The target was the ATP-dependent DNA helicase RecQ from Staphylococcus.

Target sequence: MILQLKKLLSNEVEVFTTPFKQKATEKVFINTVEGVDRVLFSQLVEVRKKLSDKLTIAPVSIFSDYTLEEFAKRKPASKQDMINIDGVGSYKLKHYCPAFLETIQNYKAKV

Starting minibinder sequence: SEERERLLDEFKRRAYKLFEKFTDQVMSLIEQNGSFENARGEIDAAFEKFYREMVRAYEEYRRQ

The predicted pose of the binder on its target:
Amino acid sequence: MILQLKKLLSNEVEVFTTPFKQKATEKVFINTVEGVDRVLFSQLVEVRKKLSDKLTIAPVSIFSDYTLEEFAKRKPASKQDMINIDGVGSYKLKHYCPAFLETIQNYKAKV
Amino acid sequence: SEERERLLDEFKRRAYKLFEKFTDQVMSLIEQNGSFENARGEIDAAFEKFYREMVRAYEEYRRQ
């Protein structure tokens, strides 16, 4: 199931994005998105990696980079705050979000 | 062009939102039903909706 969905997204996007993707990706990868805390974002990427390794699933099946950017920007303090962020549904809120909330909370305590 | 790059990024963002919603629905259905096999009919319906929404998103992107 998840592998088939990854193939679908890759095929649809890769066919139409190959020449433009490299240039756009380089410019977008520069931290020009206002409000995203890139230090926190990097920590959230590591949380996702640990979960993806533990569960043996692709990182995108946990949360996309877009969702992690929203976490780093909005710094939700509770599950109630997190459910209002796109990409967070009931399953991921229950099973994945606690690790991310702990990281955000610890990060905010050190600011 | 810069406009085409912006439109592509908007499509990618929408596509990932649809994918994240679908994967949450699938995992929730499996948990609620106890197994993939028990949830198969509902998962198939969720996939059909996800697929239609993805095709629609792609068509809207392509026409711009």
């Amino acid at each position: 199931m998840i592998l088939q969905l990854k193939k679908l997204l890759s095929n649809e996007v890769e066919v139409f994005t190959t020449p433009f993707k490299q240039k756009a990706t380089e410019k977008v990868f520069i931290n020009t998105v206002e409000g995203v805390d890139r230090v926190l974002f990097s920590q959230l990427v590591e949380v996702r990696k640990k979960l993806s390794d533990k569960l043996t699933i692709a990182p995108v099946s946990i949360f996309s980079d877009y969702t992690l950017e929203e976490f780093a920007k909005r710094k939700p303090a509770s599950k109630q705050d997190m459910i209002n962020i796109d990409g967070v549904g009931s399953y991921k809120l229950k099973h994945y979000c606690p690790a991310f909330l702990e990281t955000i909370q610890n990060y905010k305590a050190k600011v | 062009s810069e406009e085409r790059e912006r439109l592509l990024d908007e499509f990618k963002r929408r596509a990932y939102k649809l994918f994240e919603k679908f994967t949450d629905q699938v995992m929730s259905l499996i948990e609620q039903n106890g197994s993939f096999e028990n949830a198969r009919g509902e998962i198939d319906a969720a996939f059909e909706k996800f697929y239609r929404e993805m095709v629609r998103a792609y068509e809207e992107y392509r026409r711009q």

All structures here were computed, and the binding outcomes are predictions drawn from their interfaces, not measurements.

## Variant 1: E20L

Glu20, on the binder's first helix, hydrogen-bonded to the target's Ser64, Thr67 and Lys92 and lay against Gly87. The E20L variant showed greatly reduced predicted binding. No reliable complex emerged, probably because leucine cannot replace the carboxylate's hydrogen bonds. The starting design was kept.

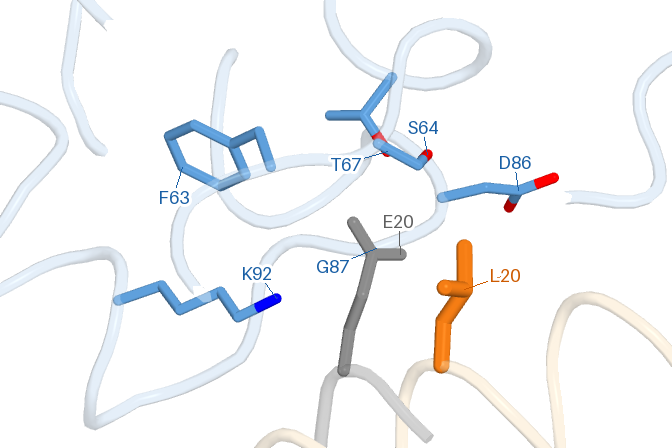
E20L near target Ser64, Thr67 and Lys92, with the old side chain gray, the new one orange and target residues blue. In every panel, a dashed line is a polar contact in that particular model; only those that persist from model to model count as bonds in the text.

## Variant 2: F19R

The binder's Phe19, also on the first helix, rested against the target's Leu5 and Val60. With F19R, the binder was predicted to bind far worse. Its placement became uncertain, likely because a charged arginine suited this hydrophobic patch poorly. Phe19 stayed.

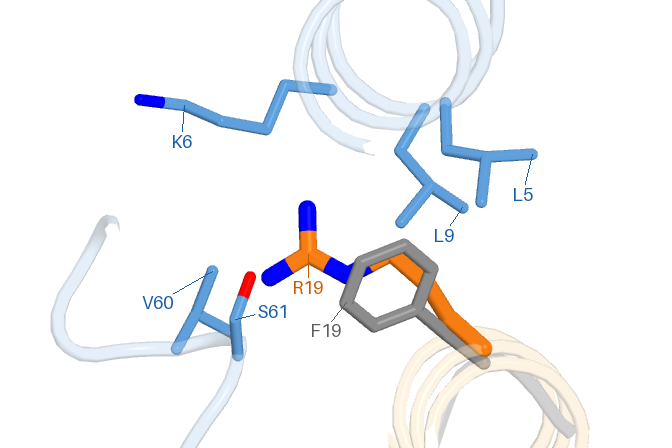
F19R laid onto the earlier pose, near target Leu5 and Val60.

## Variant 3: M27G

Further along that helix, the binder's Met27 packed against the target's Tyr91. M27G was favorable for predicted binding and was carried forward. Gly27 hardly reached Tyr91, the pose shifted, and the binder's Glu31 stopped packing on that ring. Lost contacts do not explain a gain, though removing bulk may have let the helix settle better.

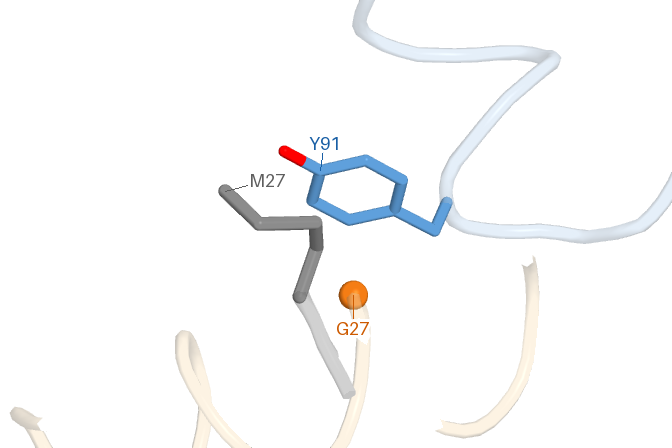
M27G beside target Tyr91.

## Variant 4: K17L

Lys17, on the binder's first helix, lay against the target's Asp86 and formed a salt bridge with it. In predicted binding, the K17L variant improved on the best design so far and replaced it. Leu17 kept the packing without the charge pair, while the binder's Tyr16 gained packing and a backbone hydrogen bond with the target's Val15. The salt bridge appeared dispensable, and the gain may have come from better seating of the helix.

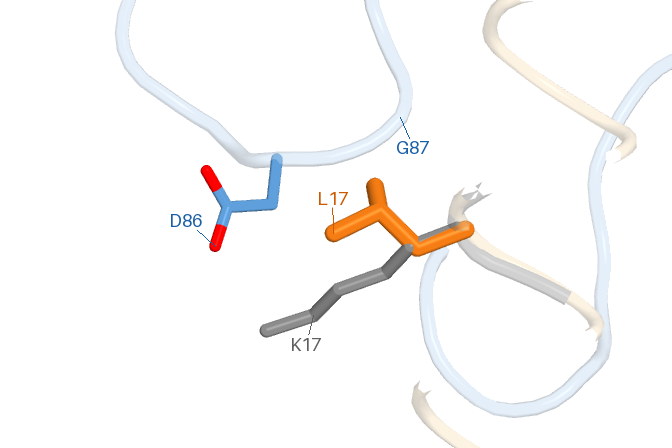
K17L near target Asp86 and Gly87, with the old binder laid onto the new pose.

## Variant 5: D24E

The binder's Asp24, on the first helix, hydrogen-bonded to the target's backbone from Gly89 through Lys92, where a loop leads into a helix. Predicted affinity after D24E stood below that of the best design so far, so Asp24 stayed. Glu24 kept these bonds except the one to Gly89, but the pose shifted. The binder's Met54 reached the target's Leu5, while its Tyr16 lost contact with the target's Val15 and Phe16. The backbone at a helix start suits a carboxylate, but the longer side chain probably displaced the binder.

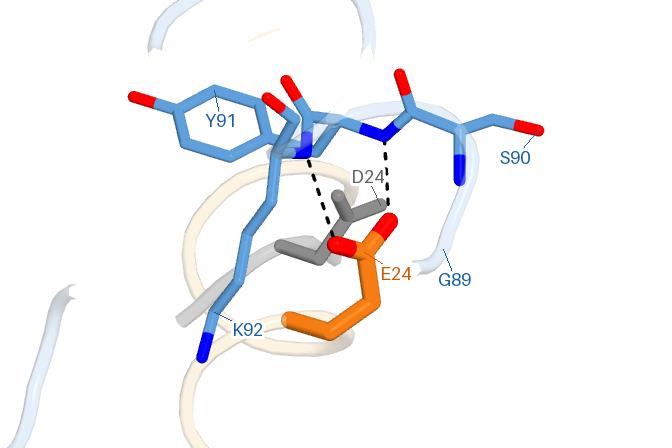
D24E against target Gly89, Ser90, Tyr91 and Lys92.

## Variant 6: E20T

The binder's Glu20 still bonded to the target's Ser64, Thr67 and Lys92. Adding E20T was expected to make binding much weaker, and the edit was dropped. No dependable pose was found. Threonine can hydrogen-bond, but like leucine it lacks glutamate's reach and charge, which suggested that polarity alone was not enough.

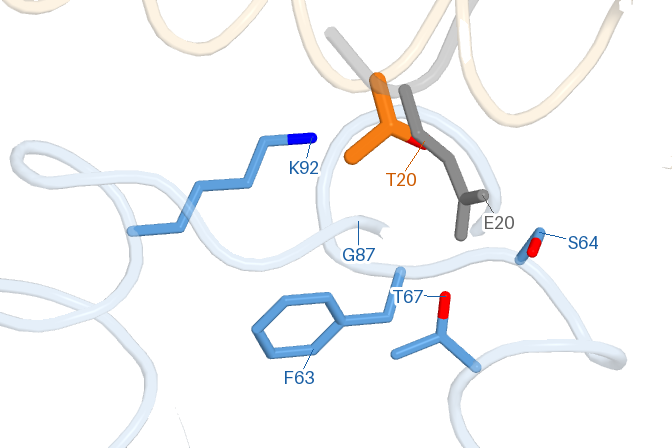
E20T near target Ser64, Thr67 and Lys92.

## Variant 7: R13F, V55K and Y58F

Arg13, on the binder's first helix, packed against the target's Tyr66. On its second helix, Val55 had no lasting target contact and Tyr58 touched the target's Leu8. The triple variant showed sharply reduced predicted binding and was set aside. The complex could not be placed reliably. Altered packing at Tyr66 or a disturbed second helix could have been responsible, but no edit was tested alone.

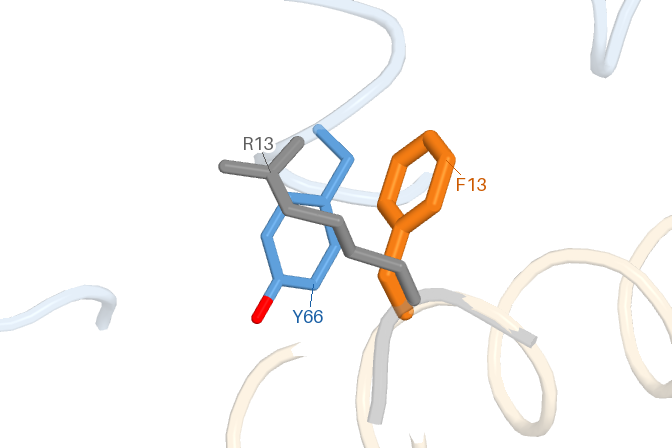
R13F laid onto the earlier pose, beside target Tyr66.

## Variant 8: E31N

Glu31, late in the binder's first helix, formed a salt bridge with the target's Lys94 and a hydrogen bond with His95. With E31N, the binder was predicted to bind far worse, so Glu31 stayed. Asn31 only grazed the target's Tyr91 and His95, and the binder's Tyr16 lost its backbone bonds to the target's Val15 and Phe16. Shorter and neutral, asparagine probably could not anchor this end of the helix.

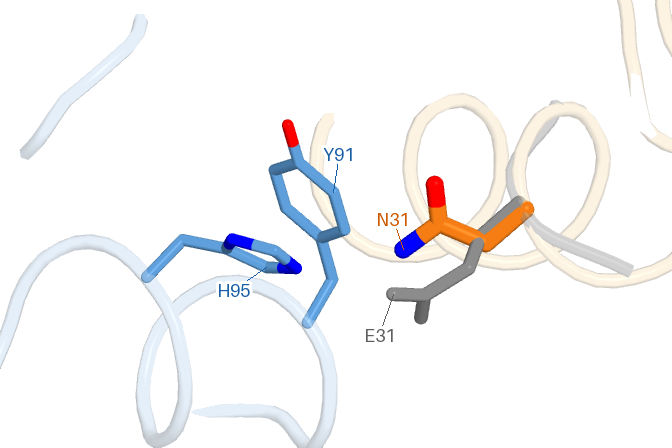
E31N near target Tyr91 and His95, with the old binder laid onto the new pose.

## Variant 9: E20P, Y51E and Y58W

The binder's Glu20 held its polar network around the target's Ser64, while its second-helix Tyr51 and Tyr58 touched the target's Leu5 and Leu8, respectively. Together, the edits were strongly unfavorable for predicted binding and were discarded. No trustworthy pose remained. Losing Glu20 may have sufficed, given the earlier variants, but a helix-breaking proline and a charge beside Leu5 were further possible causes.

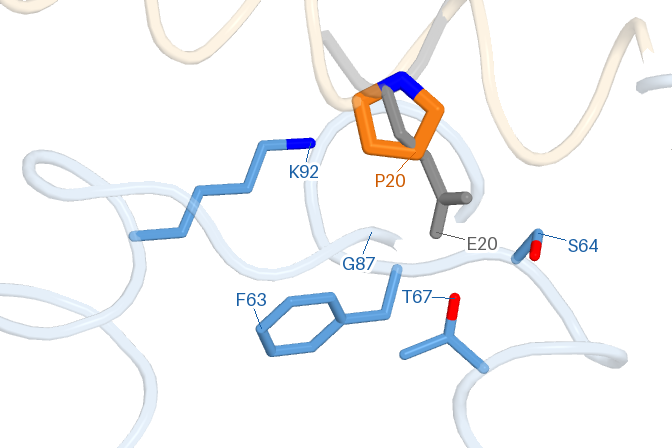
E20P laid onto the earlier pose, near target Ser64, Thr67 and Lys92.

## Variant 10: Y51F

The binder's Tyr51 lay against the target's Leu5. In predicted binding, the Y51F variant was essentially unchanged, and it was not adopted. Phe51 touched the target's Met1 and Gln4 as well as Leu5. The hydroxyl seemed unnecessary, and the broader contact brought no clear benefit.

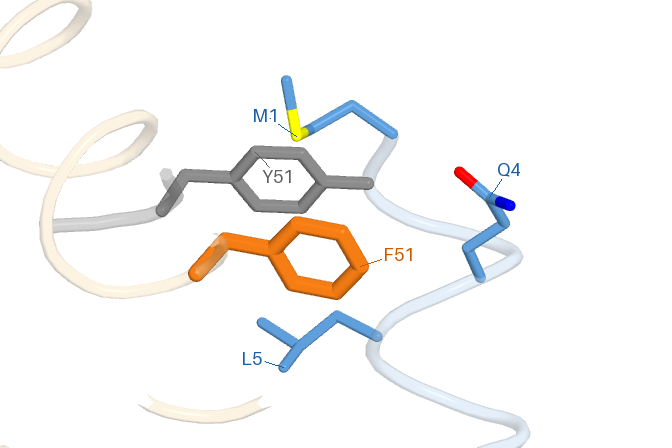
Y51F beside target Met1, Gln4 and Leu5.

## Variant 11: D9E, S28N and R62L

On the binder's first helix, Asp9 hydrogen-bonded to the target's Tyr66, and Ser28 brushed the target's Ser90 and Tyr91. Arg62, on the second helix, had no stable target contact. Predicted affinity after these edits stood above that of the best design so far, and all three were carried forward.

Glu9 kept the bond to Tyr66 and added packing. Asn28 hydrogen-bonded to Ser90 and the Tyr91 backbone and packed against Tyr91, while Leu62 made no lasting contact. The pose shifted, costing the backbone bonds from the binder's Tyr16 to the target's Val15 and from its Asp24 to the target's Gly89, so neither seemed essential. Longer reach at positions 9 and 28 plausibly helped, but the credit could not be divided.

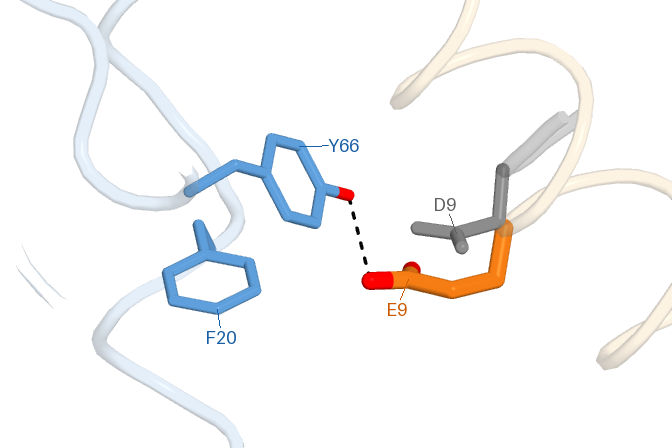
D9E near target Phe20 and Tyr66.

## Variant 12: F19E, E31K and Y51L

The binder's Phe19 now packed against the target's Phe16 and Val60, its Glu31 engaged the target's Lys94 and His95, and its Tyr51 skimmed the target's Ile2. Adding these edits was expected to weaken binding greatly, and none was kept. The model gave no reliable placement. Glu19 would bring charge to a hydrophobic patch and Lys31 would face the like-charged Lys94, though their separate effects were unknown.

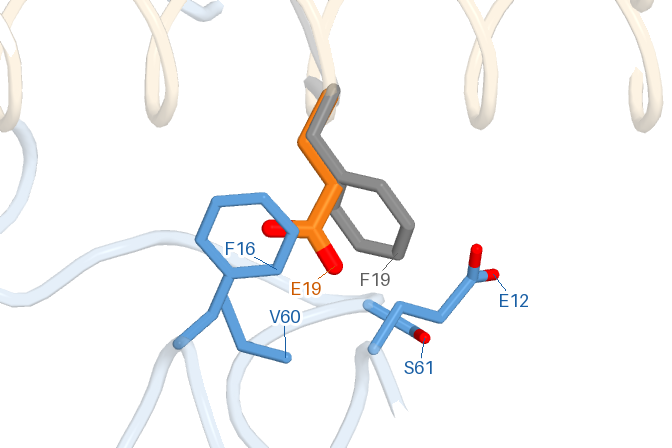
F19E laid onto the earlier pose, near target Phe16 and Val60.

## Variant 13: E20L

In the updated binder, Glu20 retained its bonds to the target's Ser64, Thr67 and Lys92. The E20L variant again showed greatly reduced predicted binding and was dropped. No convincing complex formed, suggesting that the contacts gained elsewhere could not make up for this network.

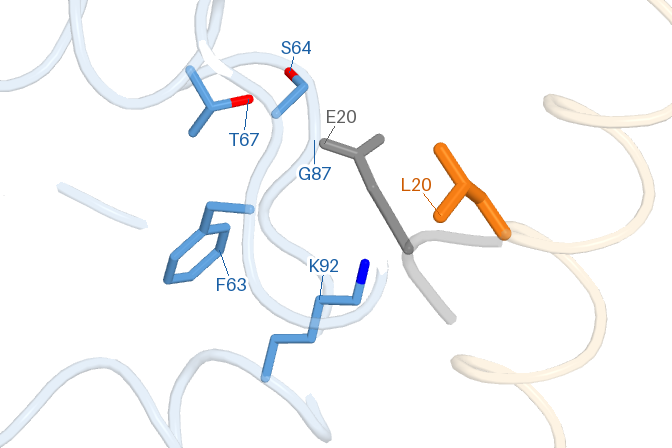
E20L near target Ser64, Thr67, Gly87 and Lys92.

## Variant 14: E48R

Glu48, on the binder's second helix, had no persistent target contact. With E48R, the binder was predicted to bind about equally well, and Glu48 stayed. The pose shifted, but Arg48 found no steady partner either, which probably explained why reversing the charge mattered little.

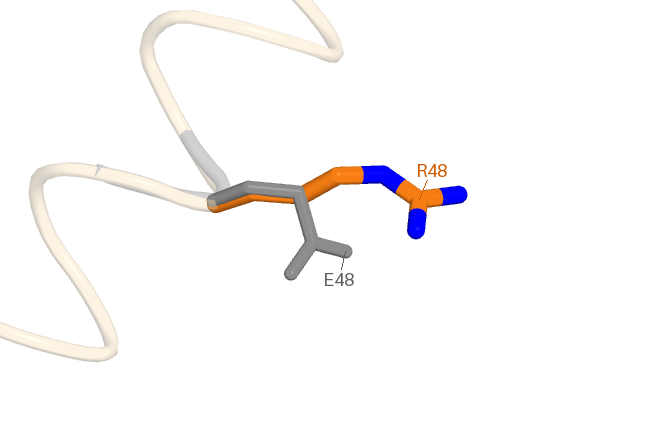
E48R with the old binder laid onto the new pose and no target residue close enough to draw.

## Variant 15: D44A

The binder's Asp44, also on the second helix, made no regular contact with the target. D44A was roughly neutral for predicted binding and was not kept. Ala44 likewise stayed clear, so the lost carboxylate had apparently contributed little.

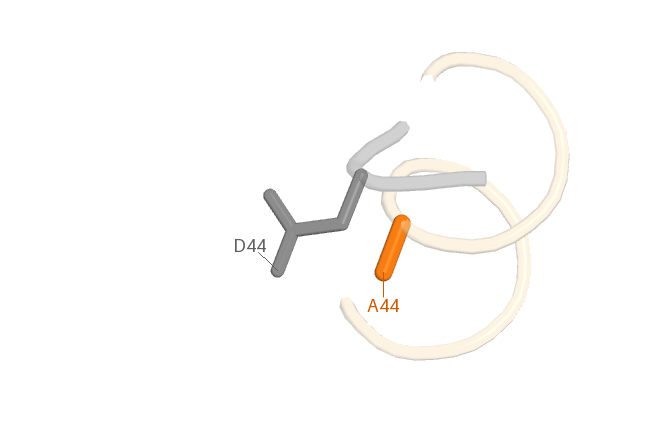
D44A, with no target residue close enough to draw.

## Variant 16: E53Q

Glu53 was another second-helix binder residue without a steady target partner. In predicted binding, the E53Q variant was about unchanged, and Glu53 was retained. Gln53 gained no contact, so charge here seemed unimportant to the interface.

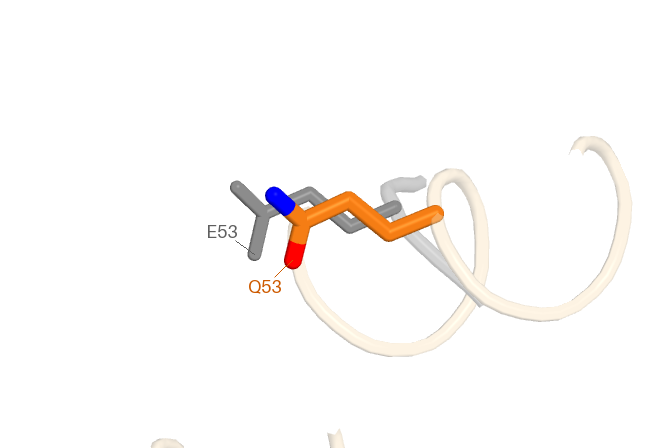
E53Q, with no target residue near enough to show.

## Variant 17: L7I

Leu7, early in the binder's first helix, did not consistently touch the target. Predicted affinity after L7I stood about level with that of the best design so far, which was kept. Ile7 also remained outside the interface, where a similar hydrophobic side chain was probably easy to accommodate.

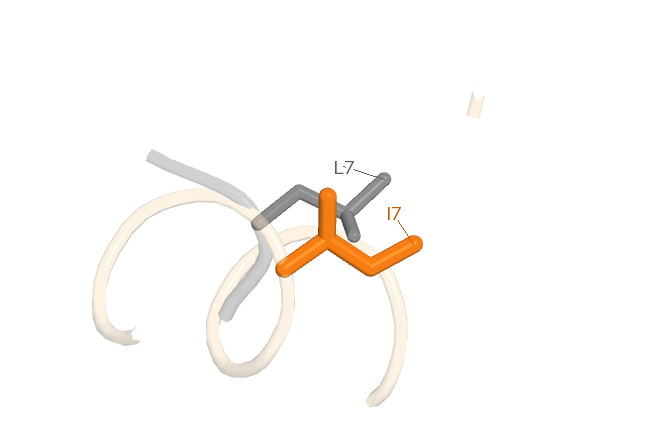
L7I, with no target residue close enough to draw.

## The final design

The best design overall was variant 11, carrying D9E, K17L, M27G, S28N and R62L. Its predicted binding was far better than that of the start, and its interface was modelled with confidence.

Final sequence: SEERERLLEEFKRRAYLLFEKFTDQVGNLIEQNGSFENARGEIDAAFEKFYREMVRAYEEYLRQ

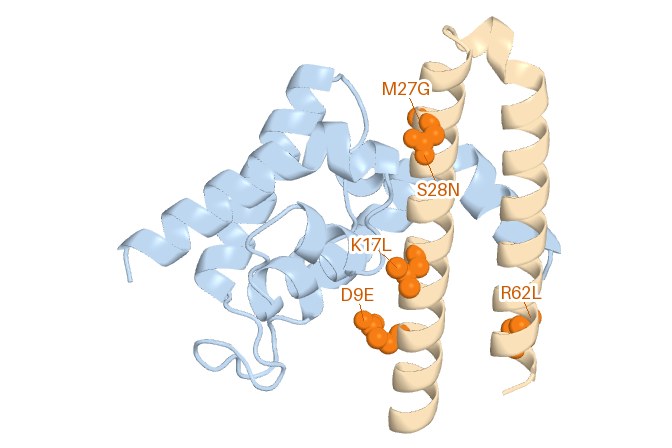
The whole final complex, with the target pale blue, the binder pale orange and side chains that differ from the start as orange spheres.

## What this target wants from a binder

The predictions favored an interface carried by the binder's first helix, with three acidic anchors. Glutamate at 20 bonded to the target's Ser64, Thr67 and Lys92, aspartate at 24 met the backbone of Ser90 to Lys92, and glutamate at 31 engaged Lys94 and His95. Between the polar contacts, the binder's aromatic Phe19 covered the target's Phe16 and Val60, and its Tyr16 lay against Val60, Ser64 and Tyr66.

The models also preferred glycine to methionine at binder position 27, and leucine to lysine at 17, even beside the target's Asp86. The binder's Glu9 and Asn28 reached the target's Tyr66 and Ser90–Tyr91, respectively, but were favored only as a set with Leu62. Supporting binder-to-target contacts, never tested singly, ran from Glu5 to Lys23, Arg13 to Tyr66 and Thr23 to Lys92.

Edits at binder positions 7, 44, 48 and 53, and removal of the hydroxyl at 51, made little predicted difference. The predictions argued against replacing Glu20, putting a charge at 19, lengthening Asp24, or giving position 31 a short neutral side chain.